# A helical minibinder against a STAS-like domain

A tyrosine, set between an aspartate and a valine near the start of the chain, is the landmark of this site on a STAS-like domain-containing protein from Bacillales. Around it lie acidic side chains and a strip of aliphatic ones.

Target sequence: MVITVSVLDYVDSCYSNDDGAVVFEIIDSLLNKKNKVIVSFEGINSITSSFTNTAFVELIKKYDMDFVKQNLSFVKSNKAINQMIKSRFDFFSNNLQCV

Starting binder, 94 residues: MRRRLTAAERRRLIRAFRRFRRAGSRSGRPVREYLAAFEEFYRSVMPFFPDLPEFRREFDRAYEAVKGKKRPSREDRREMLRIAARLAAPILAN

Predicted complex (target, then binder):
Amino acid sequence: MVITVSVLDYVDSCYSNDDGAVVFEIIDSLLNKKNKVIVSFEGINSITSSFTNTAFVELIKKYDMDFVKQNLSFVKSNKAINQMIKSRFDFFSNNLQCV
Amino acid sequence: MRRRLTAAERRRLIRAFRRFRRAGSRSGRPVREYLAAFEEFYRSVMPFFPDLPEFRREFDRAYEAVKGKKRPSREDRREMLRIAARLAAPILAN
Repeated sequence: MVITVSVLDYVDSCYSNDDGAVVFEIIDSLLNKKNKVIVSFEGINSITSSFTNTAFVELIKKYDMDFVKQNLSFVKSNKAINQMIKSRFDFFSNNLQCV
Repeated sequence: MRRRLTAAERRRLIRAFRRFRRAGSRSGRPVREYLAAFEEFYRSVMPFFPDLPEFRREFDRAYEAVKGKKRPSREDRREMLRIAARLAAPILAN
């Protein structure tokens, strides 16, 4: 099943590791139930590396990159958000994947 | 209990979840207020889950780990948030 998660339903902003932890736990629970997840950034102008690492890179650590790319997608974003996500995914892939 | 949430029920559960999350983010608040918000969220979910014994045990364990502290640690907040997310996600997905 495909389920949309609107970030502002659960957090006030996408700044802290704690914000990221909230989003991680919601997505993780849905992925464990074999859902595909769409994350909506409606109402969000920017996200930090702290948030992105905690919410999304931790999912890659748990499920691997291929699974996350196939089962997690983003909507209602902007260029800055897309660049942050890509940057953190690329950084993780280039520096930790050999472990 | 309804198999699908109404829009009003969905908003109420999201509000209860956000209230719980916000209670854990404020320094200086007594841990009792945080635990009360966690319990309120748990009770708001109860009508939608027919079988809660595992979550009740998790709730009690998390509650006992925190109740003697001035405020919850980061690890305490993460564990209780995980429990709340595990309760909310299947209901909100439906």

The binder's first helix brings Phe17 against that tyrosine, target Tyr10, and points arginines at target Asp12 and Asp19. Its fourth helix runs along the target from Asp18 to Leu30. Every structure and every shift in binding described here comes from computation, and none has been checked by experiment.

Each candidate is built on the working design, the best so far, and compared with it. Mutations are always in the binder.

## Along the fourth helix

Ala93Ser changes a residue near the binder's C terminus that only grazes target Met1, Ile3 and Leu30. Computed binding goes up, and this becomes the working design. The serine settles against Ile3, while binder Arg74 loses its salt bridge to target Asp18. A small polar group may suit this edge of the site, though the contacts say little about why.

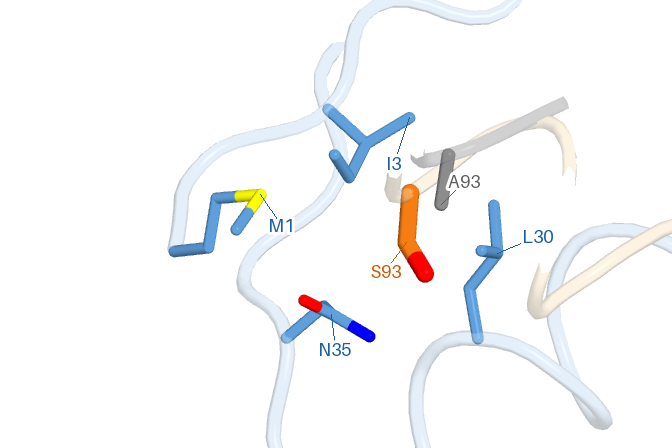
Ala93Ser near target Met1, Ile3 and Leu30, with the old side chain gray, the new one orange and target residues blue. Here and below, any dashes link polar atoms that lie close in one sampled model; only those that persist from model to model count as bonds in the text.

Arg78Met replaces an arginine that touches target Ala21 and pairs with Glu25. Predicted binding is essentially unchanged, so Arg78 stays. The methionine lies against target Asp18, and binder Arg74 and Arg86 form salt bridges to Asp18 and Glu25, which may make up for the lost pairing.

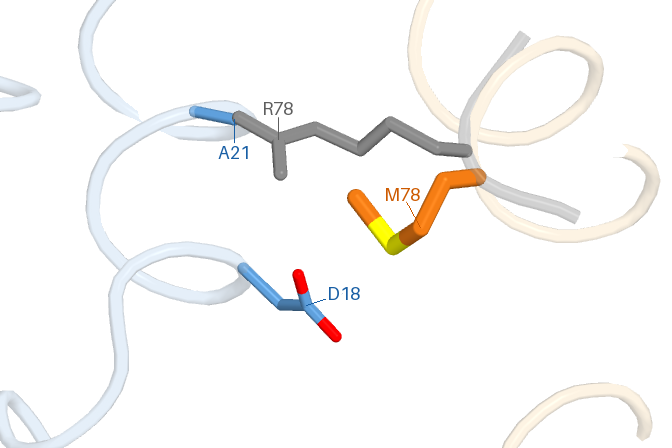
Arg78Met near target Asp18 and Ala21, with the old binder laid onto the new pose.

Ile14Leu/Leu81Val alters both helices: Ile14 contacts target Asp9, and Leu81 spans target Ala21, Val22 and Glu25. The candidate scores below the working design. Leu14 adds a contact with Tyr10, Val81 reaches only Val22, and binder Arg18 loses its salt bridge to Asp12. The cost cannot be assigned to either mutation alone.

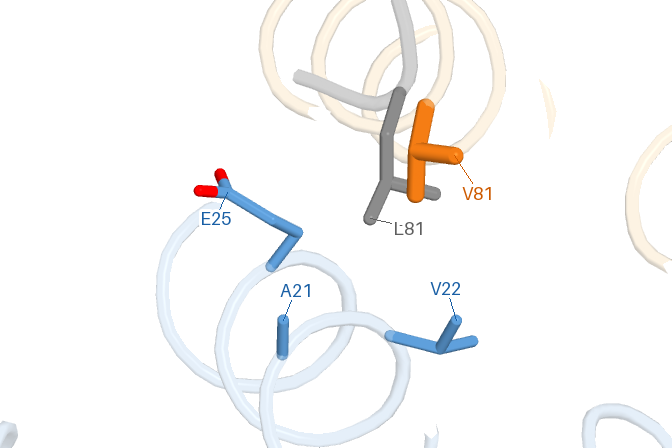
Leu81Val beside target Ala21, Val22 and Glu25.

## Around target Tyr10 and Asp12

Arg18Met removes a side chain that hydrogen-bonds to the backbone of target Leu8, rests on Asp9 and Tyr10, and pairs with Asp12. Computed binding goes down. Methionine still lies along Asp9 and Tyr10 and adds Val11, but it makes neither polar interaction. The arginine's charged tip therefore seems to matter here.

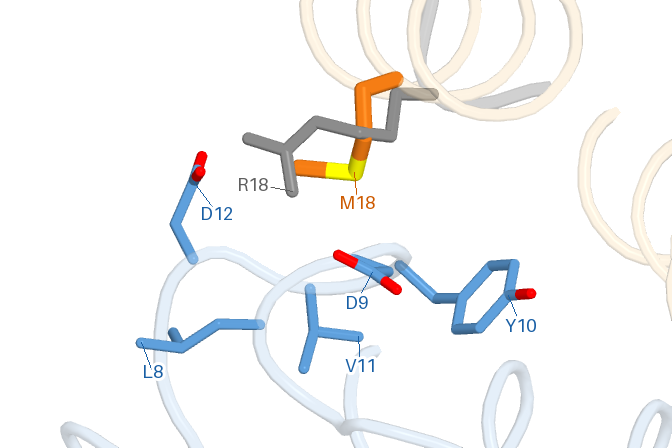
Arg18Met beside target Leu8, Asp9, Tyr10, Val11 and Asp12.

Ala89Phe puts an aromatic ring where a methyl group meets target Leu30. This candidate ranks worse. The ring reaches Tyr10 and Ile26 as well as Leu30, but binder Ala85 loses Ile26 and Leu92 loses Tyr10. It appears to take over surface that its neighbors already cover.

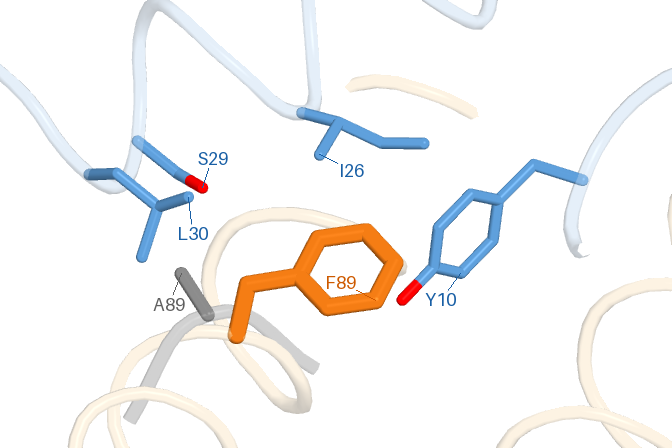
Ala89Phe among target Tyr10, Ile26, Ser29 and Leu30.

Arg22Asp/Ser93Ala changes an arginine paired with target Asp12 and reverts the serine that touches target Ile3. Predicted binding is reduced. Ala93 still contacts Ile3, whereas Asp22 brings a negative charge close to Asp12. Repulsion is a plausible cause, but the reversion also undoes an earlier gain, so both may contribute.

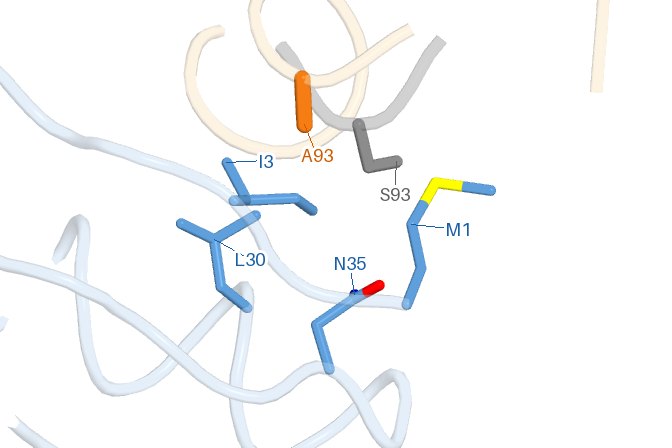
Ser93Ala near target Met1, Ile3 and Leu30.

## The flank near target Asp18 and Ala21

Arg78Tyr returns to the arginine that meets target Ala21 and Glu25. It scores below the working design. Tyrosine keeps the Ala21 contact, and binder Arg82 takes up a salt bridge to Glu25. Methionine gives up the same charge at no clear cost, so the rigid ring is a likelier problem than the missing charge.

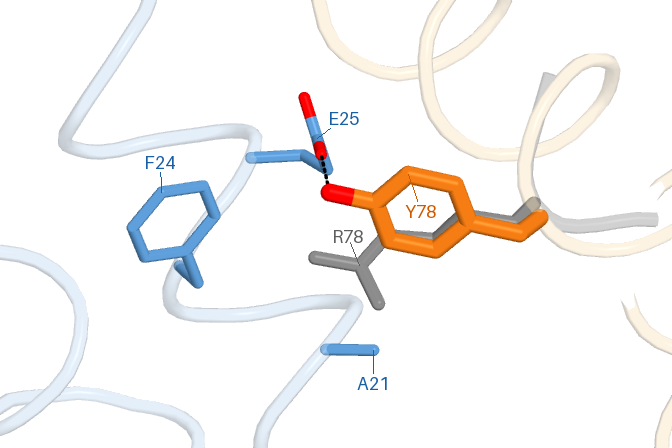
Arg78Tyr near target Ala21, Phe24 and Glu25.

Ser25Asn lengthens a first-helix residue that just brushes target Asp18. Computed binding holds about level, and the serine is kept. Asparagine is equally distant from any firm contact, which suggests that this position lies at the fringe of the interface.

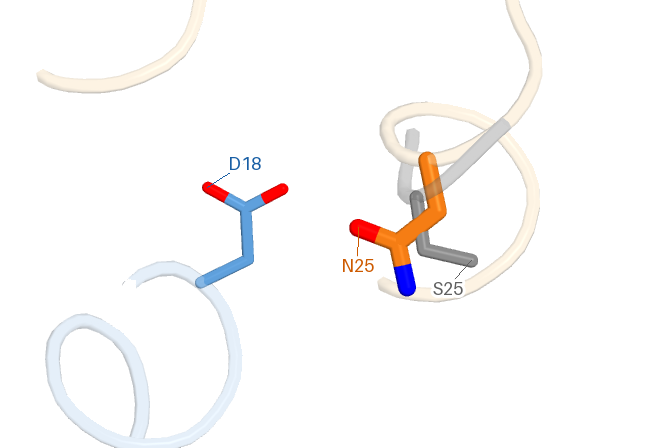
Ser25Asn near target Asp18.

## The middle of the first helix

Phe17Tyr adds a hydroxyl to the ring that sits among target Tyr10, Val22 and Ile26. Predicted binding is sharply reduced. The complex can no longer be modelled reliably, so there are no new contacts to read. This nonpolar patch probably has neither room nor a hydrogen-bond partner for the hydroxyl.

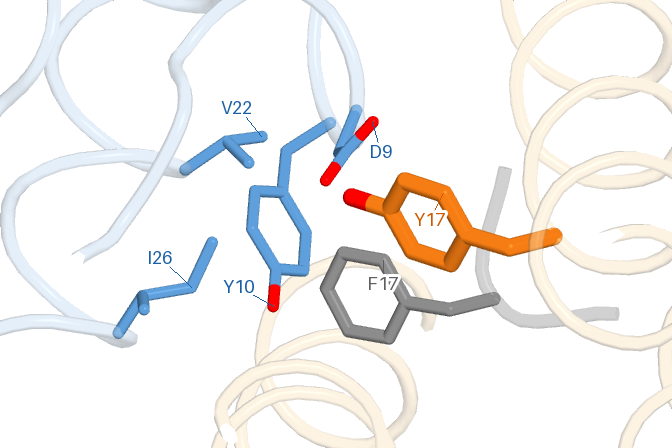
Phe17Tyr with target Asp9, Tyr10, Val22 and Ile26.

Phe17Arg exchanges the same ring, and its contacts with Tyr10, Val22 and Ile26, for a flexible, charged chain. The candidate ranks far worse, again without a trustworthy placement on the target. Although the surroundings are acidic, this particular spot seems to call for a hydrophobic group.

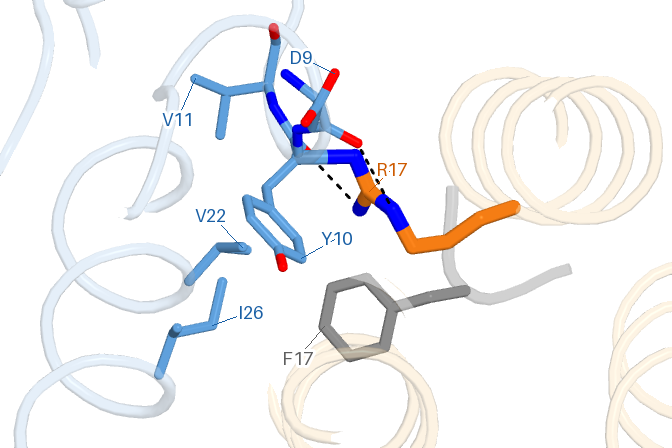
Phe17Arg with target Tyr10, Val11, Val22 and Ile26.

Arg18Glu reverses the charge of the residue that links the backbone of target Leu8 to Asp9, Tyr10 and Asp12. Computed binding goes down. Glutamate keeps none of those interactions and sits near the like-charged Asp12. Together with the methionine result, this points to a need for a positive hydrogen-bond donor.

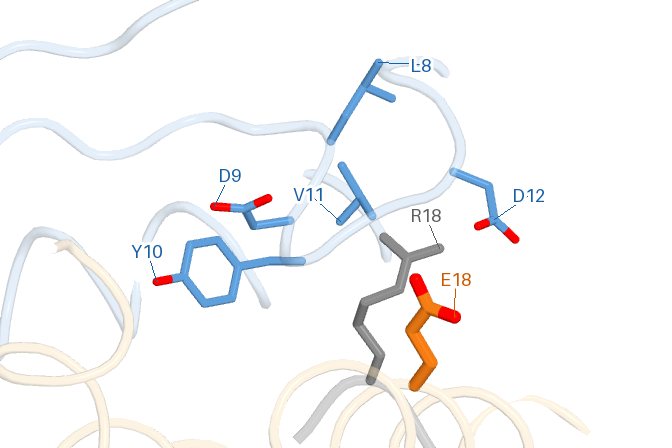
Arg18Glu beside target Leu8, Asp9, Tyr10 and Asp12.

## Facing target Val22 and Glu25

Arg78His puts a smaller ring in place of the arginine touching target Ala21 and Glu25. It ranks worse. Histidine retains only Ala21, and binder Leu81 slips off Ala21 and Glu25. With both rings faring less well than methionine, the position seems to prefer a long, flexible side chain.

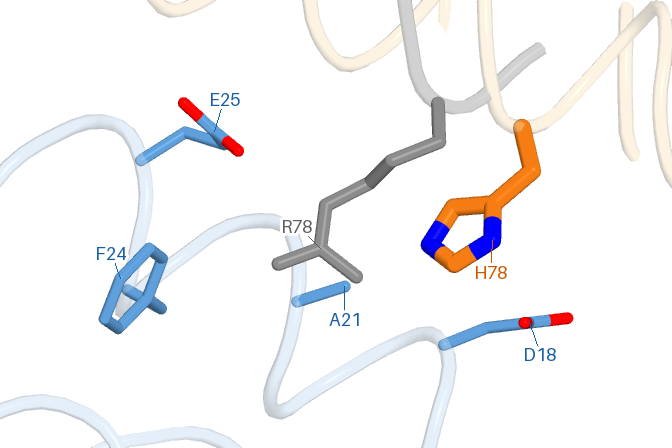
Arg78His near target Asp18, Ala21, Phe24 and Glu25.

Leu81Asp swaps the leucine covering target Ala21, Val22 and Glu25 for a short acid. Computed binding goes up by a large margin, and the mutation joins Ser93 in the working design. Asp81 touches only Val22, and binder Arg78 loses its salt bridge to Glu25. Further along, binder Ala85 trades Ile26 for Val22, and Ala88 gains Tyr10 and Ile26.

The aspartate's own contact does not explain the gain, especially so near an acidic surface. The fourth helix may instead be settling into a better position. Shortening alone may not be enough, since valine here, tested only alongside Ile14Leu, brings no predicted benefit.

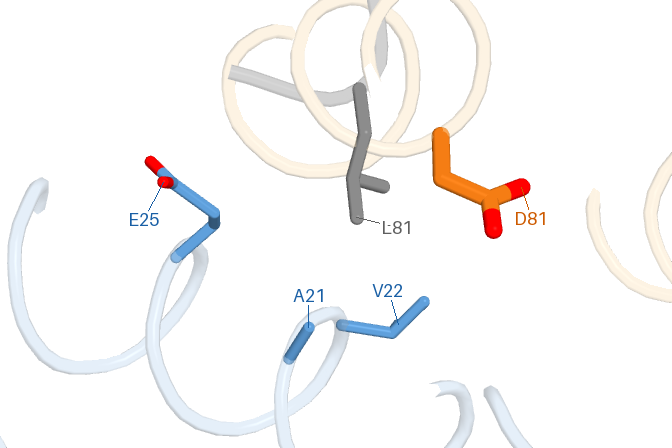
Leu81Asp beside target Ala21, Val22 and Glu25.

Ala85His enlarges the alanine that now lies against target Val22 and Glu25. The candidate scores far below the working design and yields no dependable model of the complex. The helices probably approach too closely here to admit an imidazole ring.

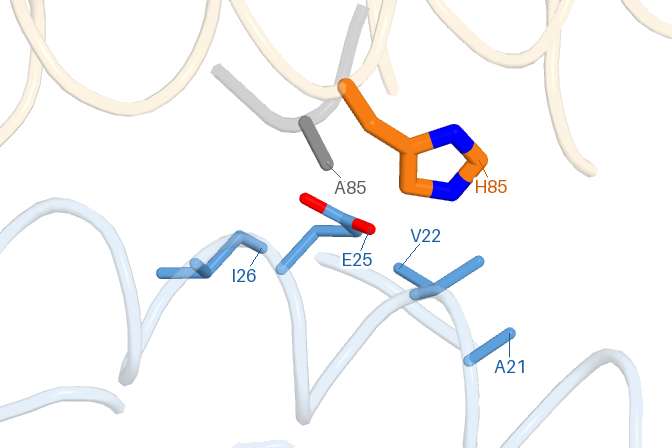
Ala85His with target Ala21, Val22, Glu25 and Ile26.

## The scaffold and the central contacts

Pro30Arg/Pro47Ala replaces two prolines, one in a loop and one in the second helix, neither in steady contact with the target. Predicted binding is improved, and both mutations are carried forward. The new residues also make no lasting contact, though binder Leu92 gains target Ile3. The effect is presumably indirect, perhaps through the binder's fold, as alanine suits a helix better than proline does. The two contributions cannot be separated.

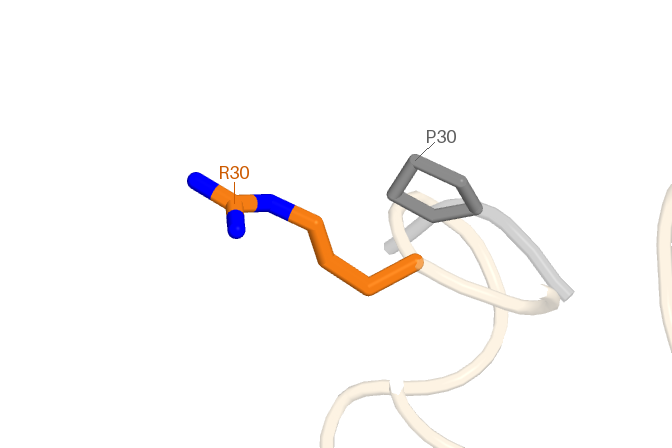
Pro30Arg, with no target residue close enough to be drawn.

Phe17Arg is now made in this updated design, where the ring touches target Tyr10 and Val22. Computed binding goes down steeply. This time there is a model to inspect: the arginine contacts Tyr10 and hydrogen-bonds to its backbone, but leaves Val22. Binder Arg21 also moves from Asp19 to Asp12 and the Leu8 backbone. New polar bonds apparently cannot replace the ring's nonpolar fit.

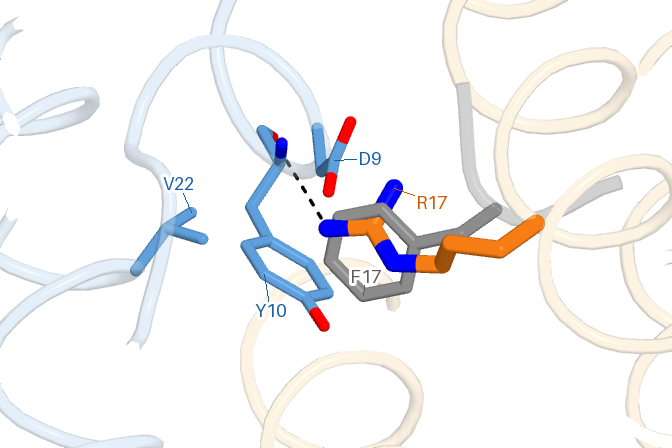
Phe17Arg with target Asp9, Tyr10 and Val22.

Ala85Trp places the largest side chain where alanine meets target Val22 and Glu25. It ranks far worse, and its position on the target cannot be predicted with confidence. As with histidine, crowding between the helices is the likely reason.

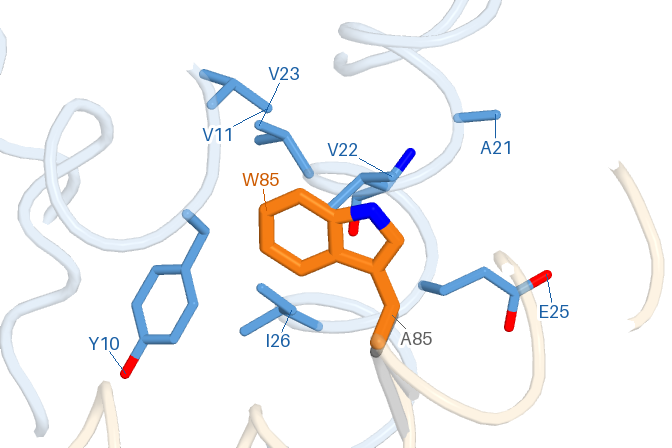
Ala85Trp laid onto the earlier design's pose, near target Tyr10, Val22, Glu25 and Ile26.

## The assembled interface

The best design carries Pro30Arg/Pro47Ala/Leu81Asp/Ala93Ser. It ranks far better than the start, and its interface is predicted with confidence.

Final sequence: MRRRLTAAERRRLIRAFRRFRRAGSRSGRRVREYLAAFEEFYRSVMAFFPDLPEFRREFDRAYEAVKGKKRPSREDRREMDRIAARLAAPILSN

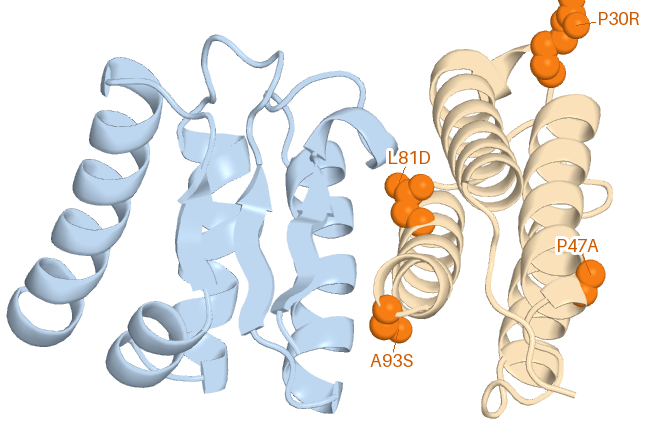
The final complex, with the target pale blue, the binder pale orange and side chains that differ from the start as orange spheres.

## What this target wants

On the first helix, the predictions favor phenylalanine at position 17 against target Tyr10 and Val22, with arginines beside it. Arg18 bonds to the Leu8 backbone and Asp12, and Arg22 also pairs with Asp12. Arg21 pairs with Asp19, though it is never varied.

On the fourth helix, they favor a low profile: alanines at 85 and 89, with the untested Ala88 and Leu92 helping to cover target Ile3, Tyr10, Ile26 and Leu30. Aspartate is preferred to leucine at 81, serine to alanine at 93, and a flexible chain at 78. Replacing the two scaffold prolines together also helps computed binding.

The predictions argue against a hydroxyl or a positive charge at 17, acidic side chains facing target Asp12, and rings at 78, 89 and above all 85.